A glutamate in the middle of an acidic helical face is the most distinctive residue of this site, with nonpolar side chains nearby. It belongs to the large ribosomal subunit protein uL29c of brown algae (Phaeophyceae), and the binder is a nanobody of 122 residues. All structures and binding outcomes here are computational predictions, not experimental measurements.

Target sequence: MSLPKIDEITMLTQGELEDEILNVKKELFRLRLRRGTKQSFKSHQIKHSKHRLAQLLMIKNSQK

Starting nanobody: QVQLQESGGGSVQAGGSLKLSCAASGRTSGIRTMGWFRQAPGQDREFVATIREDGVTMYADSVKGRFTISRDNAKNTGYLQMNSLKPEDTAVYYCAARNFYIGFGPEEIDYWGQGTQVTVSS

Computed backbone of the complex, before any changes:
């Protein structure tokens, strides 16, 4: 799974950025739930989603 | 879940045009990005084009100026207008969709269509 460049994130509108943050949080929740139910799971998906969330939040904070 | 159904594939001579459609059904309100990949025999799936819900588009260099991606958000349908077709455009074309604005690599796709064959003869 590839990670998006920071430049792609900075091109989002504020509304799209907030929406993307919410969607990544929902994805992390689903991944953690699947892990807890012993369903099929790839550990790098959680790491990738955490990294994406960190990037999104960093850009959100810089746009005050 | 979301189901994607492609249509519009077929055979055409070089220089011709085809328009592909991809109808999304199911829980479509979360779709942020739609797009197309293609796969020729013995090759990996290759990115063709993507369109975000807000209308931002991206194209592979091999199709820029010849292909146009569009979407009708009210109908949950994406389109790929393919002009000036070449034999090297011959492939199975897959509709793809994801619930995110960022990232459209093949491993990042949430929903795939079944594919539609496009054949361009010289």
């Amino acid at each position: 799974m590839s990670l998006p460049k920071i430049d792609e994130i900075t091109m989002l509108t504020q509304g799209e950025l907030e929406d993307e943050i919410l969607n990544v949080k929902k994805e992390l929740f689903r991944l953690r739930l699947r892990r807890g139910t012993k369903q099929s799971f790839k550990s790098h998906q959680i790491k990738h989603s955490k990294h994406r969330l960190a990037q999104l939040l960093m850009i959100k904070n810089s746009q005050k | 879940q979301v189901q994607l159904q492609e249509s519009g594939g077929g055979s055409v001579q070089a220089g011709g045009s085809l328009k592909l459609s991809c109808a999304a059904s199911g829980r479509t309100s979360g779709i942020r990005t739609m797009g197309w990949f293609r796969q020729a025999p013995g090759q990996d799936r290759e990115f063709v084009a993507t369109i975000r819900e807000d209308g931002v588009t991206m194209y592979a260099d091999s199709v820029k100026g010849r292909f146009t991606i569009s979407r009708d958000n009210a109908k949950n349908t994406g389109y790929l207008q393919m002009n000036s077709l070449k034999p090297e455009d011959t492939a199975v074309y897959y509709c793809a969709a994801r619930n995110f604005y960022i990232g459209f690599g093949p491993e990042e796709i949430d929903y795939w269509g079944q594919g539609t064959q496009v054949t361009v003869s010289s």

Residues are numbered sequentially along each chain, not by an antibody scheme. The glutamate is the target's E20, and the nanobody's CDR3 lies across it with F100, Y101 and I102. Around them, the binder's R32, R52 and E108 form salt bridges with the target's D19, E16 and R52, respectively. Both chains have an arginine at position 52. Every mutation below is in the binder, and each step is compared with the best design so far.

The first step is F100→G, which removes the CDR3 ring that rests on the target's E20, N23, V24 and E27. The variant scores below the starting design and has no reliable bound pose. Glycine probably leaves that surface uncovered and makes the loop more flexible.

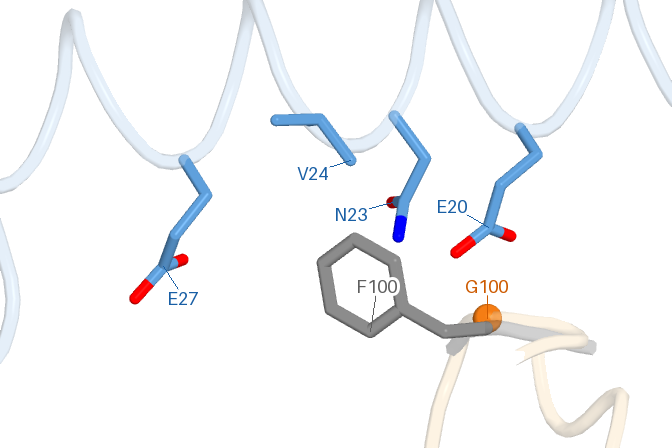
F100→G beside the target's E20, N23, V24 and E27, with the old side chain in gray, the new one in orange and target residues in blue. Here and below, any dashes link polar atoms that lie close in one sampled model; the description keeps to bonds found in a majority of the models.

Next, R32→Y in CDR1 is paired with E107→L in CDR3. The arginine bridges to the target's D19, while the glutamate has no lasting contact. Together they are expected to hurt binding badly, and the model cannot place the variant with confidence. Losing a positive charge beside D19 is a plausible cause, although neither mutation is tested alone.

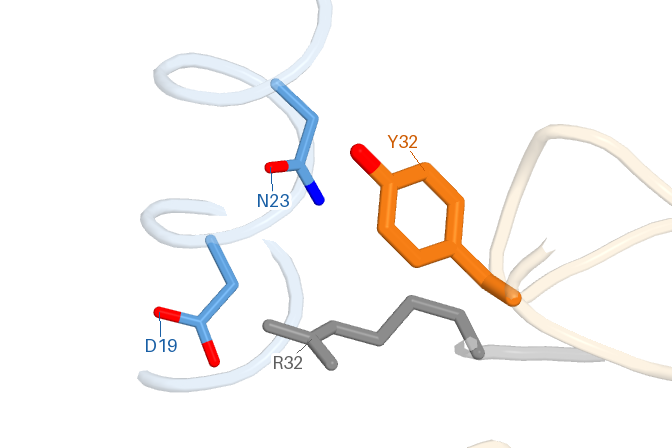
R32→Y, shown with the target's D19 and N23.

F100→H puts a smaller, more polar ring in place of the one lying over the target's N23 and V24, and E107→W enlarges a residue with no steady partner. This combination scores below the start, without a dependable pose. Histidine may cover V24 less well than phenylalanine, but the tryptophan could also contribute.

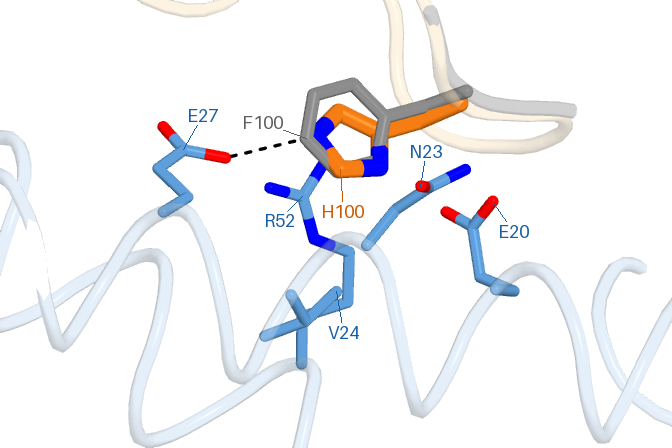
F100→H among the target's E20, N23, V24, E27 and R52.

The following step combines R52→Y in CDR2 with Y101→R in CDR3. The binder's R52 pairs with the target's E16, and Y101 lies against L12, E16, D19 and E20, its backbone hydrogen-bonded to E20. The result scores far below the start, and its placement is uncertain. The loss of the salt bridge, the tyrosine's packing, or both may be responsible.

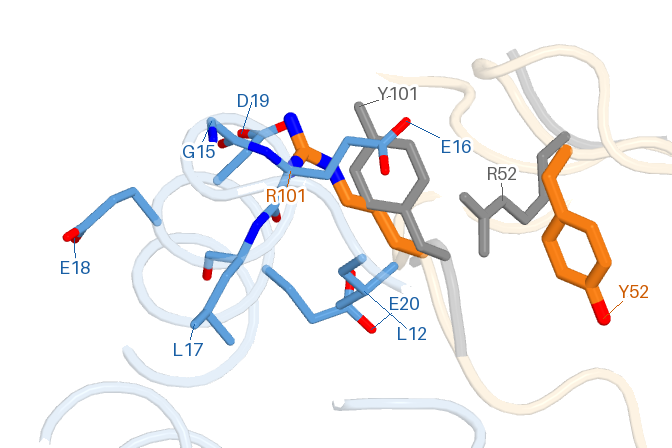
Y101→R and R52→Y laid onto the earlier design's pose, near the target's L12, E16, D19 and E20.

Y101→H, made alone, shrinks the ring that spans the target's L12 and its acidic neighbours. It is expected to hurt, and no convincing complex emerges. Aromatic character by itself seems insufficient here, perhaps because the larger tyrosine reaches both the leucine and the nonpolar stems of the acidic side chains.

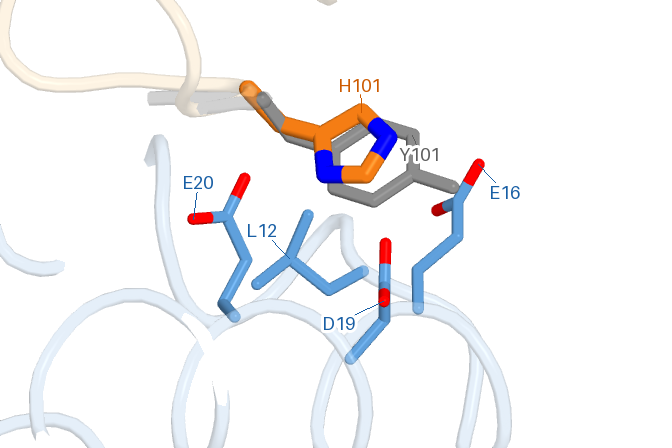
Y101→H with the target's L12, E16, D19 and E20.

F100→D and G103→H come together, replacing the ring between the target's E20 and E27 and a glycine that only grazes its E8. The design scores far below the start and finds no well-defined pose. An aspartate would probably be repelled by the flanking glutamates, while histidine might restrict a bend that glycine allows.

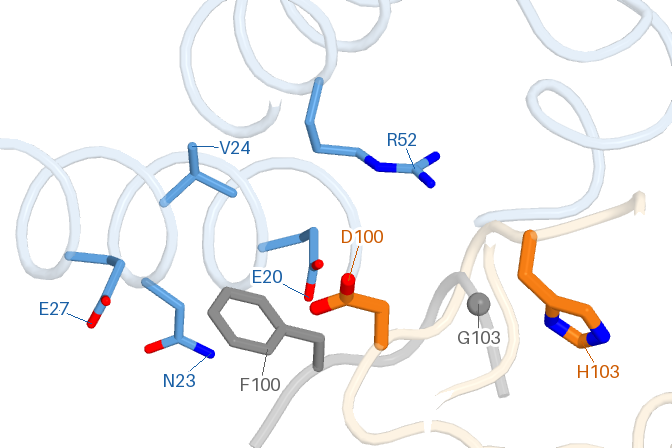
F100→D and G103→H, with the target's E20, N23, V24, E27 and R52.

E108→D shortens the CDR3 side chain that forms a salt bridge with the target's R52. Although the charge is preserved, the mutation is expected to hurt, and the binding geometry is left unresolved. In the starting arrangement, the extra methylene of glutamate may be needed to reach the arginine.

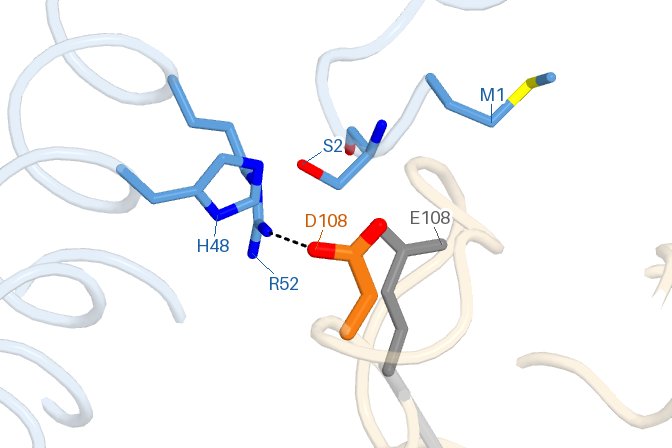
E108→D near the target's M1, S2, H48 and R52.

The same E108→D is then joined by F100→S, so both the bridge to the target's R52 and the packing around its V24 are altered. This pair scores far below the start, again with no trustworthy pose. The drop exceeds that for E108→D alone, suggesting that a small polar residue at position 100 adds a cost of its own.

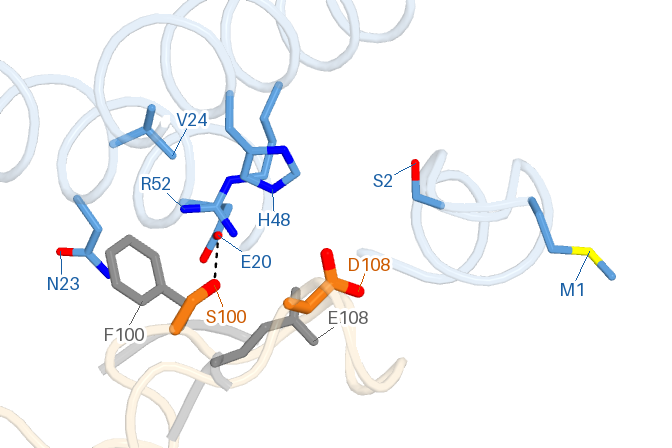
F100→S and E108→D, with target residues including E20, N23, V24, H48 and R52.

R52→W exchanges the binder's partner for the target's E16 for a bulky, neutral ring. A large loss of predicted binding follows from this single mutation, and the variant cannot be positioned reliably. Tryptophan offers no charge to an acidic surface and may be awkward to fit, which would also help explain the earlier result with tyrosine.

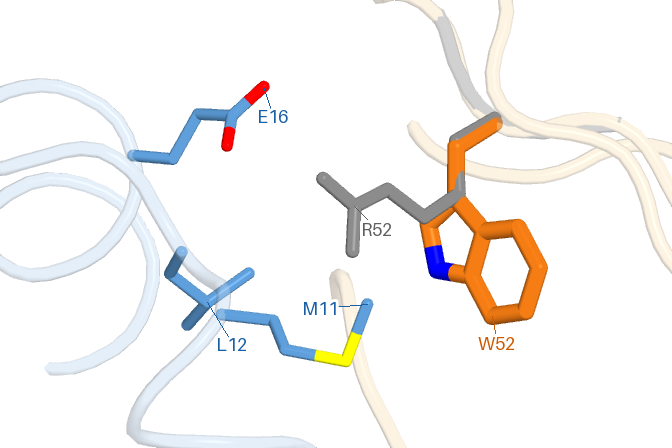
R52→W laid onto the earlier design's pose beside the target's M11, L12 and E16.

Y101→N is tried with G103→H, changing the tyrosine against the target's L12, E16, D19 and E20 and the glycine at the edge of E8. The variant scores far below the start, and its pose remains in doubt. Asparagine offers much less packing surface than tyrosine, though the histidine's share of the loss is unknown.

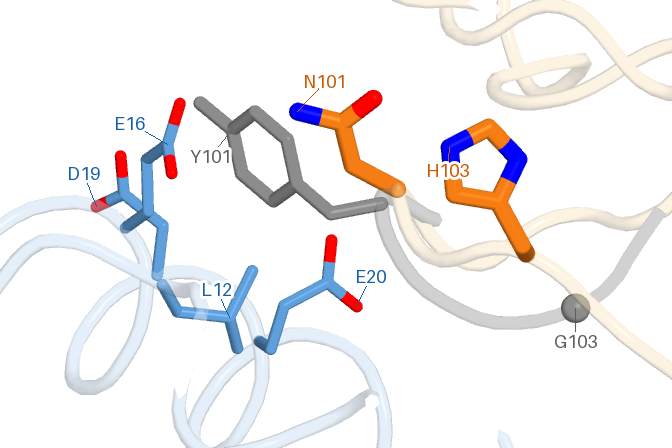
Y101→N and G103→H with the target's L12, E16, D19 and E20.

E107→W and E108→S remove neighbouring negative charges from CDR3, of which only the second has a steady partner, the target's R52. The pair is expected to hurt and yields no credible pose. Serine cannot form the salt bridge, which fits the result with aspartate, but the tryptophan's effect is not separated. At this point the starting design is still the best design so far.

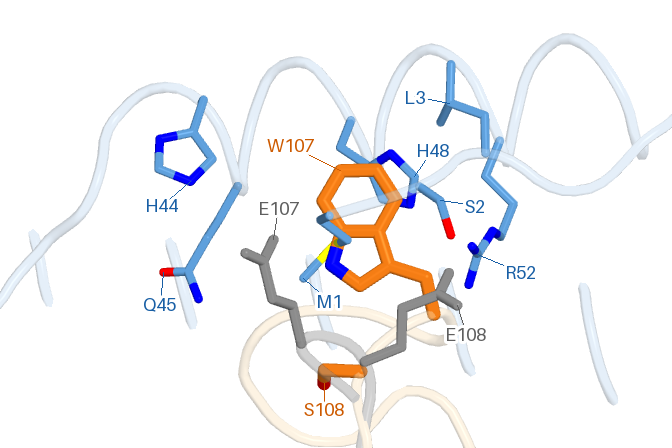
E107→W and E108→S laid onto the earlier design's pose, near target residues including H44, Q45, H48 and R52.

G105→D adds an acidic side chain at a CDR3 position that makes no lasting contact. It scores far above the start and becomes the best design so far. The new aspartate forms a salt bridge with the target's K5. It probably helps because it meets a positive charge on a largely acidic site without giving up an existing side-chain contact.

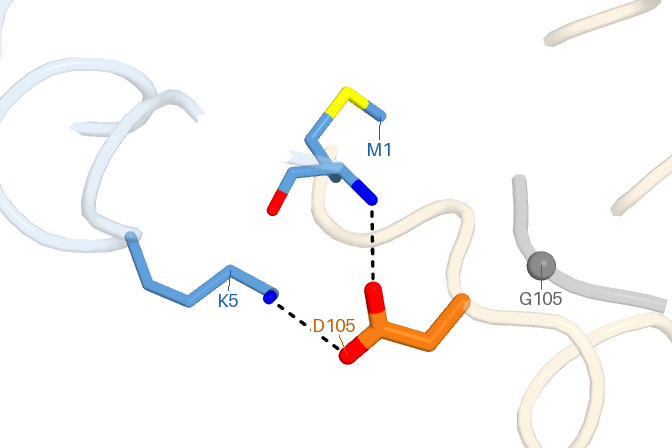
G105→D with the target's M1 and K5.

With D105 in place, R52→K and D54→S alter CDR2, where the arginine bridges to the target's E16 and the aspartate sits close to that same negative charge. The pair scores above the best design so far, and both are kept. K52 now packs against the target's E8 and forms a salt bridge with it, while S54 hydrogen-bonds to E16, including through a backbone contact. Elsewhere, the binder's Y101 gains a hydrogen bond to D19 and its I102 reaches K5, while its E108 loses contact with the target's H48. Relieving repulsion while keeping a positive charge at position 52 is a likely explanation, but neither mutation can be credited alone.

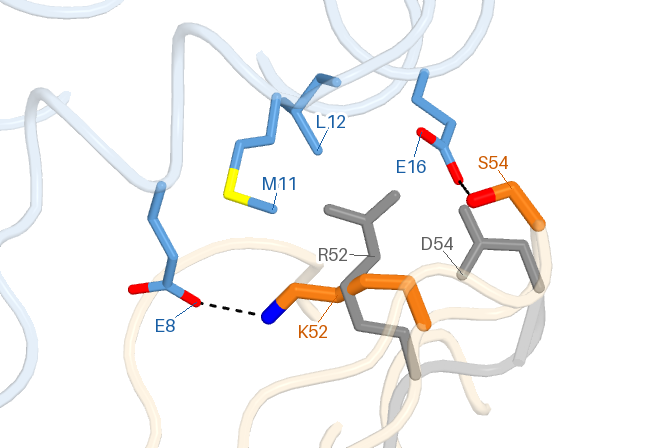
R52→K and D54→S among the target's E8, M11, L12 and E16.

F100→L and Y101→E replace the adjacent rings that cover the target from L12 to E27, including the tyrosine now hydrogen-bonded to D19. They are expected to hurt severely, and no clear pose survives. Glutamate would bring a negative charge into an acidic cluster, and leucine may fit less well than the flat ring.

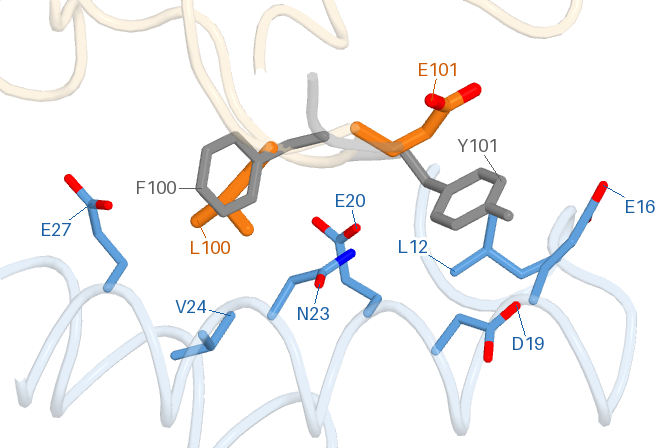
Y101→E and F100→L with the target's L12, E16, D19, E20, N23, V24 and E27.

E53→R in CDR2 is combined with N99→K in CDR3. In the best design so far, the old residues only brush the target's E16 and N23, respectively. The variant scores above that design, so both mutations are carried forward. R53 forms a salt bridge with the target's D19, and K99 makes a backbone hydrogen bond to N23, as the asparagine did at the start. The binder's V56 also settles against M11, while K52 loses its packing on E8 but keeps the salt bridge. Added positive charge probably suits this acidic face, although the two contributions are not separated.

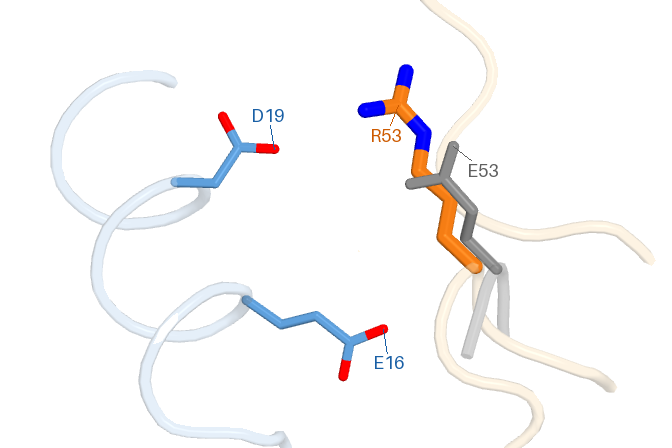
E53→R beside the target's E16 and D19.

On this background, F100→L is made alone, changing the residue that covers the target's E20, N23, V24 and E27. It scores far below the best design so far and lacks a secure pose. Hydrophobicity alone is evidently not enough. Taken with the other replacements, this suggests that the site favors the broad, nonpolar ring of phenylalanine.

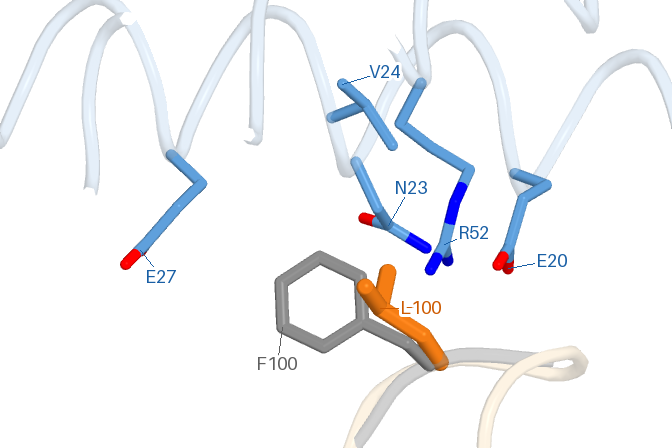
F100→L with the target's E20, N23, V24, E27 and R52.

I102→R and G103→E change the middle of CDR3. The isoleucine nestles among the target's K5, E8, I9, L12, E20 and R52, with backbone hydrogen bonds to E20 and R52, and the glycine's backbone bonds to E8. The expected harm is large, and the model settles on no firm pose. Arginine may be ill suited to a partly nonpolar hollow bordered by positive charges, and glutamate could repel E8, so either mutation may be at fault.

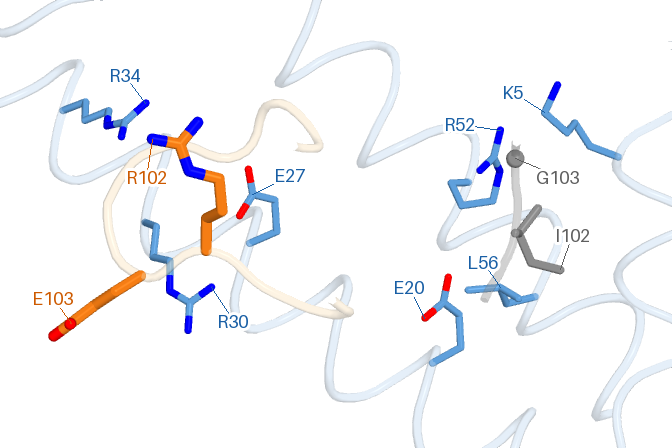
I102→R and G103→E laid onto the earlier design's pose, with target residues including K5, E20, E27 and R52.

The best design overall carries R52→K, E53→R, D54→S, N99→K and G105→D. It scores far above the start, and its interface is predicted with confidence.

Final nanobody: QVQLQESGGGSVQAGGSLKLSCAASGRTSGIRTMGWFRQAPGQDREFVATIKRSGVTMYADSVKGRFTISRDNAKNTGYLQMNSLKPEDTAVYYCAARKFYIGFDPEEIDYWGQGTQVTVSS

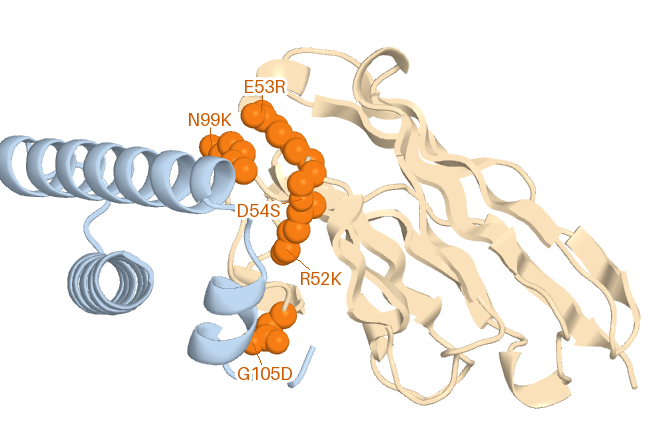
The whole final complex, with the target in pale blue, the binder in pale orange and side chains that differ from the start as orange spheres.

For this target, the predictions favor a CDR3 core of large aromatic and nonpolar side chains around the target's E20. The binder's position 100 prefers phenylalanine over N23 and V24, and position 101 prefers tyrosine beside L12 and D19. Isoleucine at 102 and glycine at 103 are worth retaining, though they were changed only in pairs. In the final model, the binder's F47, V56, M58 and F104 add untested nonpolar contacts to a patch formed by the target's M1, L3 and M11.

Around that core, the predictions favor charges matched to their local partners. The clearest gain is an aspartate at the binder's position 105, facing the target's K5. The acidic face is best met by arginines at 32 and 53 for D19, lysine at 52 for E8, and a neutral hydrogen-bonding residue at 54 for E16, with lysine accepted at 99. Glutamate at 108 is preferred in the starting design, although its salt bridge is absent from the final interface. The changes to avoid are smaller or charged replacements for the rings at 100 and 101, bulky neutral rings at the binder's position 52, and acidic side chains directed at the target's E16, D19 or E20.